Client: The target is a GIY-YIG nuclease family protein: MTAPAIVRPIPAPVPEGQDAQLRERLAGPAPGPMGERLVLLHFRGRRTGRDLEVIAGLHRLGDGLFIATGSRWRHNFAGGAHAAMTWRGRRRPVELRLVDSFDRTVAGYTHLINEYGRAGAERRLGITINVDRAPTDEEVRDAVRRCGLSLVEVRLEEESV

My starting design is an 85-residue minibinder: GNWIEVDIKKELFPRFLKYLEEVAEDGKLRLDIFPGKDYVKVIFSATPETEDPNFTLVQAYAVLYNNLKQRVKNPEDVKIKYKKQ

A model of the two together, with the target as the first chain:
């Protein structure tokens, strides 16, 4: 039985206390280099109305900023929603908008996989690449379709004075 | 410091060496290899070039745990442990 070239794995068990330590560091004034590529997203769940905080990876695609995710909370940003993002130790207002174009999503993931390489993509995108080569266009399309790999566009909102 | 231990059944180790080196390179981690009788022990540890060493090690651990386990038929052929000092 041959596994698909790209899968979204079940999360590995993390060391005790890792999430709390990471949240504390990202929320602090000097998160170090990881604060460039990891953020806290602060938003209200549409279904529950409760305030949520999630750790997410931040990625550059062209001049744009994007979150890569396959998690169910991404649906809160269908059609766009206001939120906040703690990035580089600073909490800022943002609009988060789920990319609804299949082709844009595939192109984004293909670009990021090629940029990061296999190990980097596995680490930063939360995927497993089962081939010892760059995945083909169809393999990325299959993963986006099957695993719900998604992009959420981040737009920094202007500060009010 | 903290480290990752990977034990790989000896006959399978050559199959995974390139991948282990890729993970180490991505994280700027040190890779040490200790062949045993039935298993090869591989140690990943931070170097002075490793950004955010403990965080990088946890991420590498998760990557190794997920990806090596999926690439063997018998789960006991690969064991991955995260160690704290």
């Amino acid at each position: 039985m041959t596994a698909p070239a790209i899968v979204r794995p079940i999360p590995a068990p993390v060391p005790e206390g890792q999430d709390a330590q990471l949240r504390e560091r990202l929320a602090g004034p000097a998160p170090g280099p990881m604060g460039e590529r990891l953020v806290l997203l602060h938003f209200r769940g549409r279904r529950t109305g409760r305030d949520l905080e999630v750790i997410a990876g931040l990625h550059r695609l062209g001049d744009g900023l994007f979150i890569a995710t396959g998690s169910r909370w991404r649906h809160n940003f269908a059609g766009g929603a206001h939120a906040a993002m703690t990035w580089r130790g600073r909490r800022r207002p943002v609009e988060l908008r789920l990319v609804d174009s299949f082709d844009r999503t595939v192109a984004g993931y293909t670009h990021l996989i090629n940029e990061y390489g296999r190990a980097g993509a596995e680490r930063r995108l939360g995927i497993t690449i089962n081939v010892d080569r760059a995945p083909t266009d169809e393999e990325v399309r299959d993963a986006v379709r099957r695993c719900g790999l998604s992009l959420v566009e981040v737009r920094l909102e202007e500060e009010s004075v | 410091g903290n480290w990752i231990e990977v034990d790989i059944k000896k006959e399978l180790f050559p199959r995974f060496l390139k991948y282990l080196e890729e993970v180490a390179e991505d994280g700027k981690l040190r890779l040490d290899i200790f062949p045993g009788k039935d298993y090869v022990k591989v140690i990943f540890s931070a170097t002075p070039e490793t950004e955010d060493p403990n965080f990088t090690l946890v991420q590498a651990y998760a990557v190794l745990y997920n990806n090596l386990k999926q690439r063997v038929k018998n789960p006991e052929d690969v064991k991955i442990k995260y160690k704290k000092q």

How does it sit?

Consultant: All structures and binding outcomes here are computed, not measured. The binder's first helix faces the target's Arg118, Glu122 and Arg123. Its second runs from target Leu22 and Met34, past Arg123, to a proline-rich loop around Pro9 to Pro15. Between the helices, binder Glu51 and Asp52 pair with target Arg37 and Arg25, respectively.

Client: What about L20I+N67K+Q70R? Leu20 has no steady contact, Asn67 hydrogen-bonds to target Glu122 and Thr128, and Gln70 grazes the proline-rich loop.

Consultant: This candidate is predicted to boost binding and becomes the template, the base for further mutations. Lys67 forms a salt bridge with target Glu122 and a hydrogen bond to Ile129's backbone. Arg70 reaches the target backbone at Ile10 and Pro11, while Ile20 makes no lasting contact. Longer reach may help, but no single mutation can take the credit.

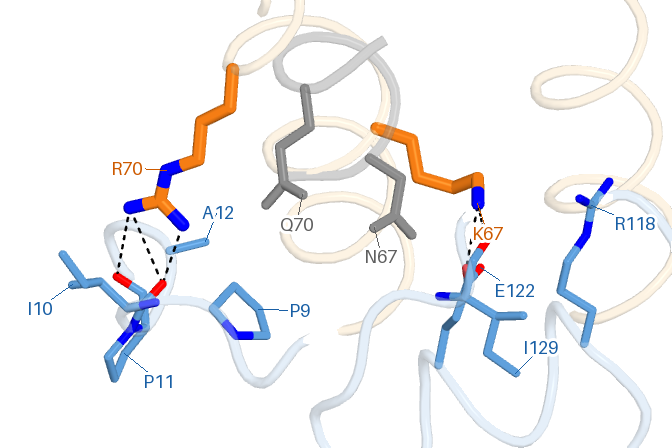
N67K+Q70R near target Ile10, Pro11, Glu122 and Ile129, with old side chains gray, new ones orange and target residues blue. Dashes in these pictures mark polar contacts in a single prediction; the text counts only contacts that most of the models share.

Client: And K83I, in a strand where Lys83 has no steady target contact?

Consultant: It is predicted to be harmless, with no gain, so the template stays. Ile83 also sits off the interface, which probably explains the indifference.

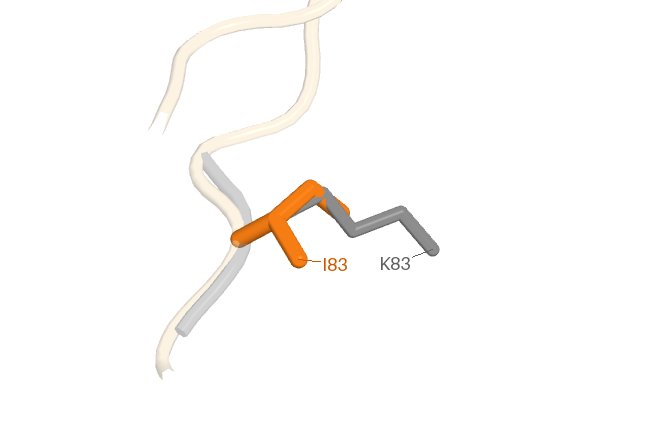
K83I, with no target residue close enough to draw.

Client: Take E22R+D52E+N66D. Glu22 pairs with target Arg118, Asp52 holds Arg25 and Met34, and Asn66 rests on Pro9.

Consultant: Together they are predicted to weaken binding greatly. Arg22 gains a salt bridge to target Asp132 but puts positive charge beside Arg118. Glu52 and Asp66 keep most of the old contacts, while binder salt bridges to target Arg37 and Arg123 disappear. Repulsion is a plausible contributor.

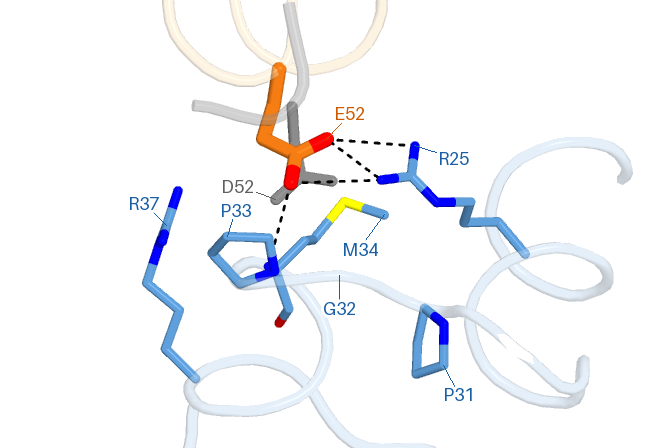
D52E beside target Arg25, Pro33 and Met34.

Client: How does D26N+Q59R fare? Asp26 forms a salt bridge with target Arg123, and Gln59 hydrogen-bonds to it.

Consultant: The pair is computed to be unfavorable. Asn26 keeps a hydrogen bond to that arginine but no salt bridge, and Arg59 bonds to its backbone. Removing an acid and adding a base probably suits this positive site poorly.

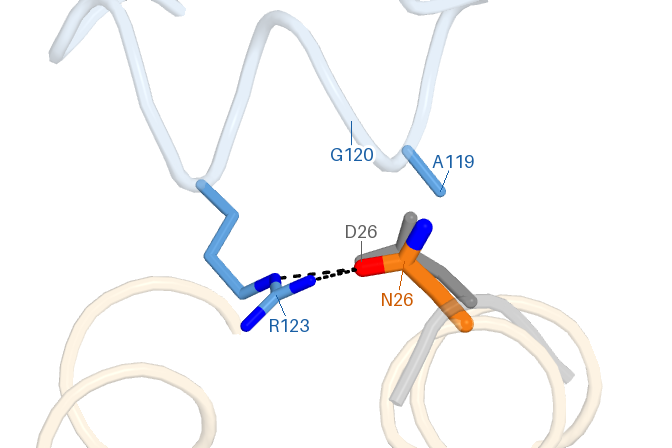
D26N beside target Ala119, Gly120 and Arg123.

Client: What of K67L? Lys67 engages target Glu122 and Ile129, close to Arg118.

Consultant: Leucine is predicted to be tolerated, with little change, and the template stands. It still lies against target Glu122 but loses both polar bonds. Relief from repulsion by Arg118 may offset that; either way, the salt bridge looks dispensable.

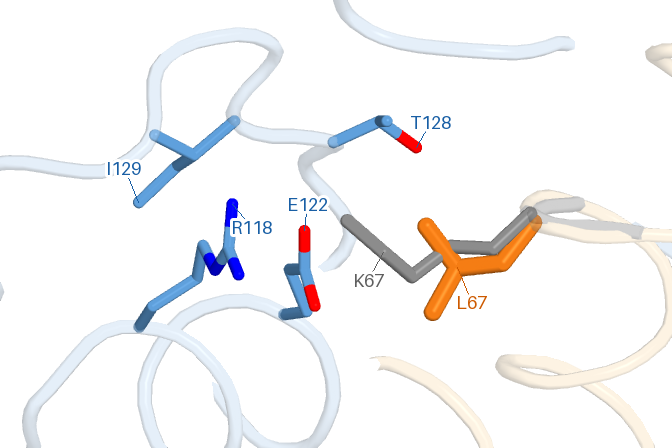
K67L near target Arg118, Glu122, Thr128 and Ile129.

Client: Consider D52N+F55Y. Asp52 pairs with target Arg25, and Phe55 nestles among Gln21, Leu22, Arg25 and Met34.

Consultant: This candidate is predicted to diminish binding. Asn52 keeps the hydrogen bond to target Met34's backbone but gives up the salt bridge. Tyr55 touches only target Leu22 and Leu38. The missing charge, or a hydroxyl in a largely nonpolar patch, could be responsible.

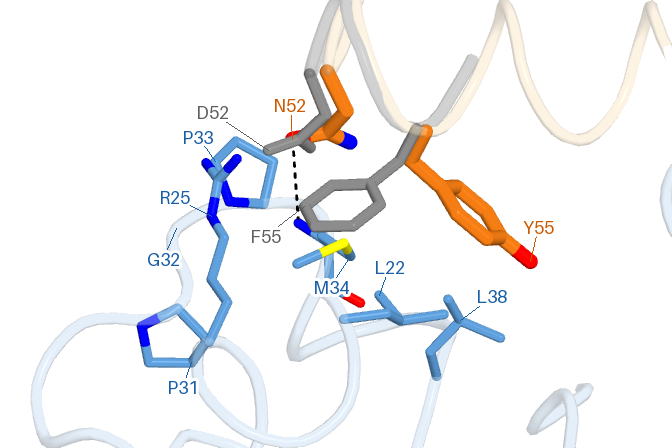
D52N+F55Y among target Leu22, Arg25, Met34 and Leu38.

Client: And V63G, where the valine lies against target Glu122 and Arg123?

Consultant: Glycine is predicted to be harmful. With no side chain, it makes no steady contact. The likely costs are lost packing and a less stable second helix.

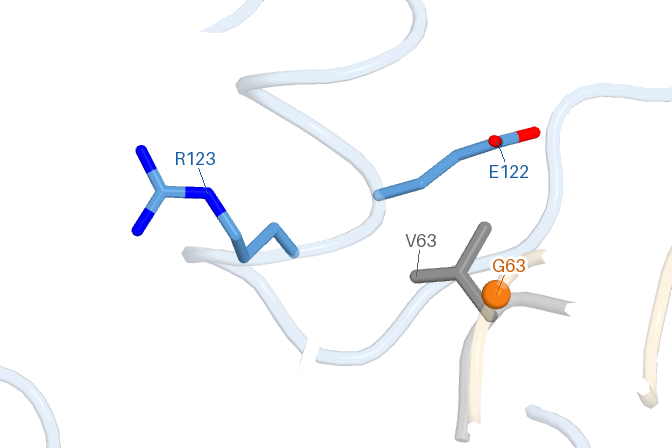
V63G facing target Glu122 and Arg123.

Client: What happens with E51Y? The loop's Glu51 has a salt bridge to target Arg37.

Consultant: The mutation is predicted to be severely damaging. Tyr51 contacts target Pro33, Met34 and Arg37, even adding backbone hydrogen bonds. However, the salt bridge goes, as does binder Asp52's bond to Met34. The bulky ring may unsettle its neighbor's hold, though the contacts don't fully explain so large a drop.

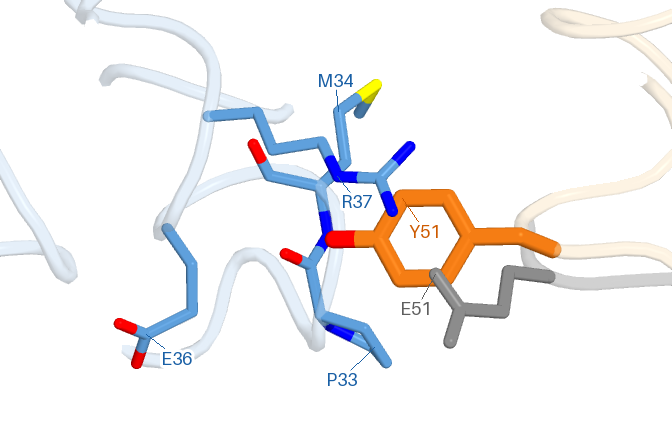
E51Y beside target Pro33, Met34 and Arg37.

Client: How about K18M+E22D? Lys18 pairs with target Asp132 near Arg118, and Glu22 pairs with Arg118 itself.

Consultant: These are computed to be neutral, so neither is adopted. Met18 rests against target Asp132, shedding both an attraction and a repulsion, which may cancel. The shorter Asp22 still makes its salt bridge.

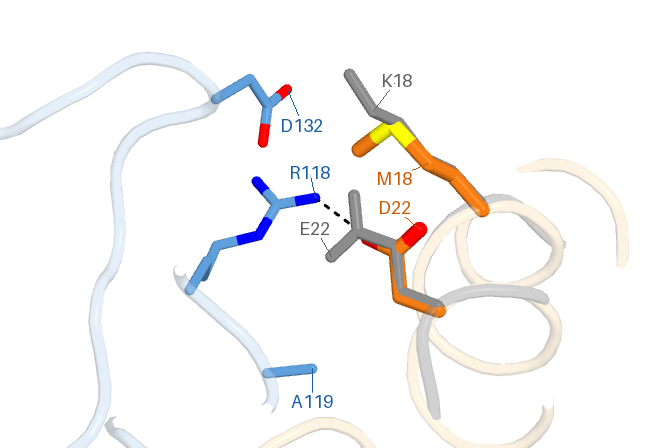
K18M+E22D near target Arg118, Ala119 and Asp132.

Client: Take A62F+R70L. Ala62 just brushes target Ala12, while Arg70 bonds to the backbone of Ile10 and Pro11.

Consultant: The combination is predicted to weaken binding. Phe62 covers target Pro9, Pro11 and Ala12, and Leu70 touches Ile10 without hydrogen bonds. Binder Tyr61 and Tyr82 lose contacts nearby, so the added bulk may shift the fit.

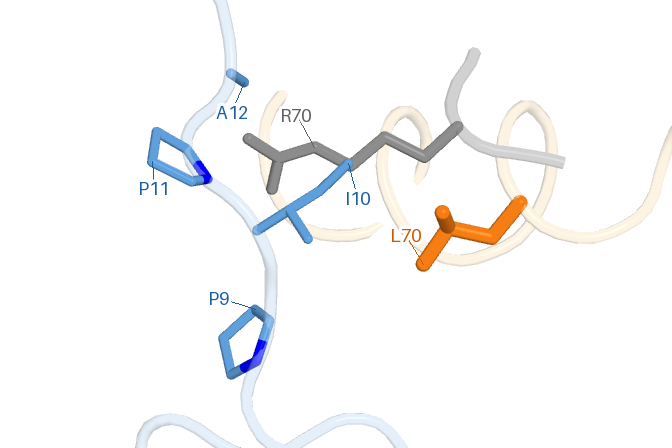
R70L beside target Pro9, Ile10, Pro11 and Ala12.

Client: What about D52S+Y65R+R71P? Asp52 grips target Arg25 and Met34, Tyr65 lies on Ala12 and Pro13, and Arg71 hydrogen-bonds to Asn130.

Consultant: This set is computed to be highly unfavorable. Ser52 only leans on target Met34, Arg65 scarcely reaches the proline-rich loop, and Pro71 has no steady contact. Three separate holds loosen at once, and the loss may be cumulative.

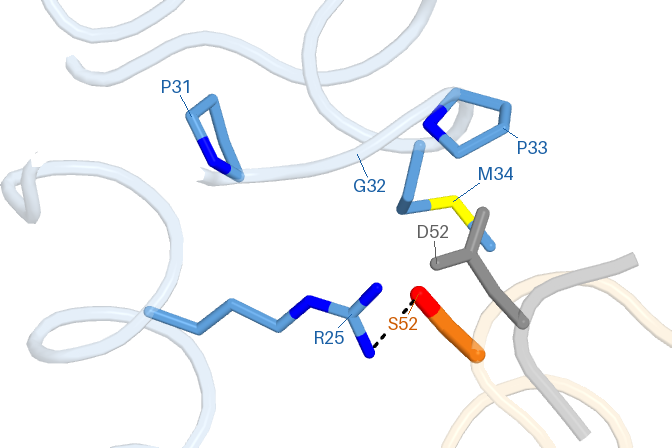
D52S near target Arg25, Pro33 and Met34.

Client: And R70A, at that arginine contacting target Ile10 and Pro11?

Consultant: Alanine is predicted to be tolerated, leaving the template as it is. It loses those contacts, but binder Asn66 picks up packing and a backbone hydrogen bond at target Ile10, perhaps compensating. Arg70 thus appears nonessential.

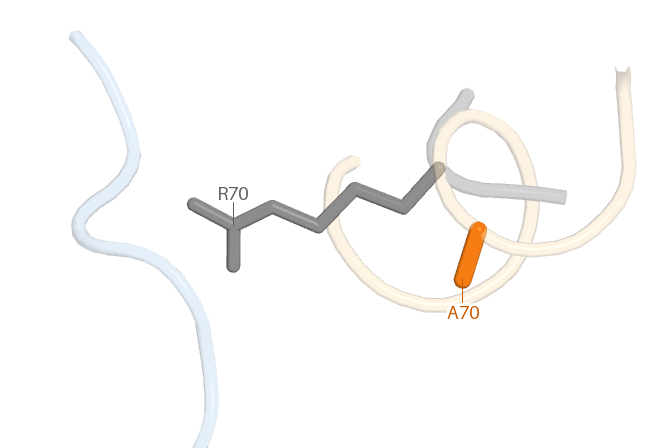
R70A, with the old binder overlaid on the new pose and no target residue near enough to draw.

Client: How does D26E+Q59D do? Asp26 touches target Ala119, Gly120 and Arg123, and Gln59 hydrogen-bonds to Arg123.

Consultant: The pair is predicted to strengthen binding, and this candidate becomes the template. Both acids form salt bridges with target Arg123, and binder Thr56 adds a hydrogen bond to it. Surrounding that arginine with negative charge is the likely benefit. Binder Glu51 meanwhile loses its bridge to target Arg37, so that link is apparently not required.

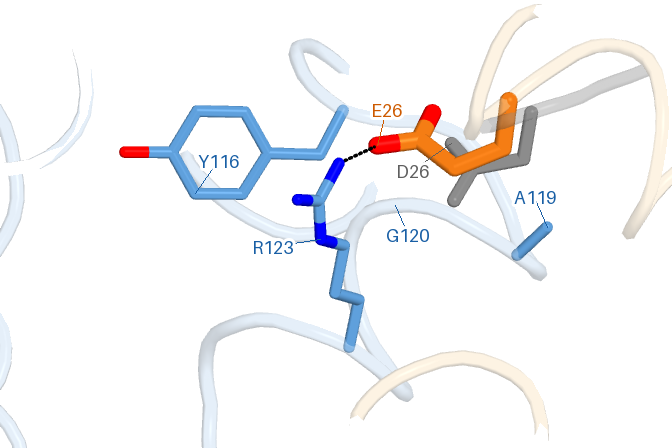
D26E beside target Tyr116, Ala119, Gly120 and Arg123.

Client: What of R71N? Arg71 now bonds to target Asn130's backbone and pairs with Asp132, close to Arg118.

Consultant: Asparagine is predicted to be advantageous and joins the template. It hydrogen-bonds to target Asn130, and binder Tyr19 gains packing against Arg118. Keeping a polar link while removing positive charge near Arg118 may outweigh the lost salt bridge.

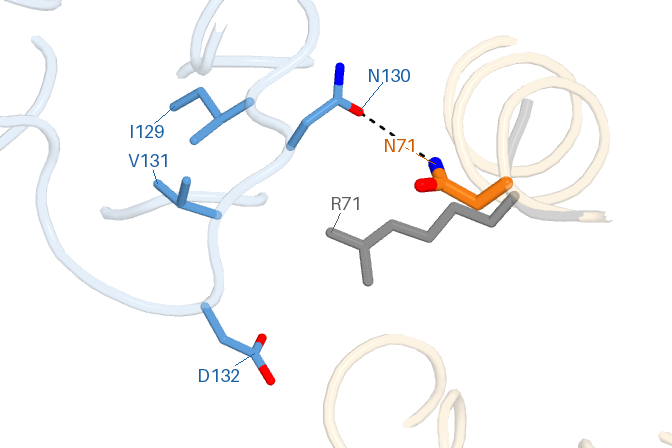
R71N near target Ile129, Asn130 and Asp132.

Client: Consider K10R+G27L+R70Q. Lys10 has no steady contact, Gly27 skims target Arg123, and Arg70 now only grazes Val7, Arg8 and Ile10.

Consultant: These are predicted to diminish binding sharply. Arg10 stays off the interface, and Gln70 bonds to target Ile10's backbone. Leu27 presses on target Arg123, while binder Glu26 loses its packing there and at Gly120. Crowding is a reasonable suspicion, though the leucine's effect isn't isolated.

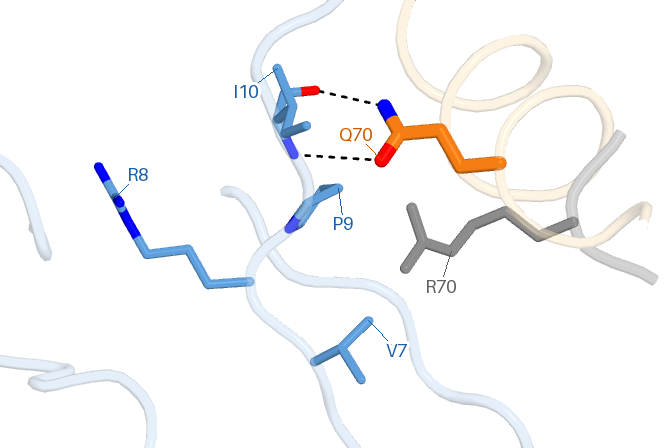
R70Q beside target Val7, Arg8, Pro9 and Ile10.

Client: Which design comes out best?

Consultant: The one carrying L20I+D26E+Q59D+N67K+Q70R+R71N, with a confidently modelled interface and predicted binding far stronger than at the start: GNWIEVDIKKELFPRFLKYIEEVAEEGKLRLDIFPGKDYVKVIFSATPETEDPNFTLVDAYAVLYNKLKRNVKNPEDVKIKYKKQ

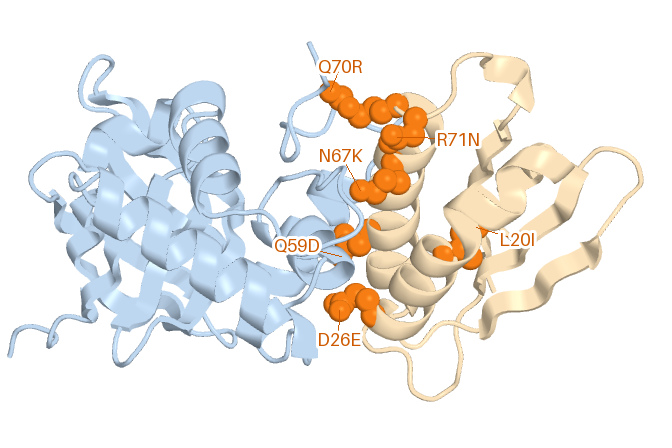
The final complex, with the target pale blue, the binder pale orange and changed side chains as orange spheres.

Client: So what does this target want from a binder?

Consultant: The predictions favor acids facing its arginines: binder Glu26 and Asp59 at Arg123, Asp52 at Arg25, and either acid at position 22 for Arg118. They favor keeping binder Phe55 against target Leu22 and Met34, Val63 against Glu122, and Tyr65 on the proline-rich loop, with a neutral, polar Asn71 at target Asn130. Binder positions 18, 67, 70 and 83 allow some latitude.

They disfavor tyrosine at binder position 51 and glycine at 63. On less certain evidence from combined mutations, they also argue against positive charge at 22 or 59, removing the acid at 26 or 52, and bulk at 27 or 62.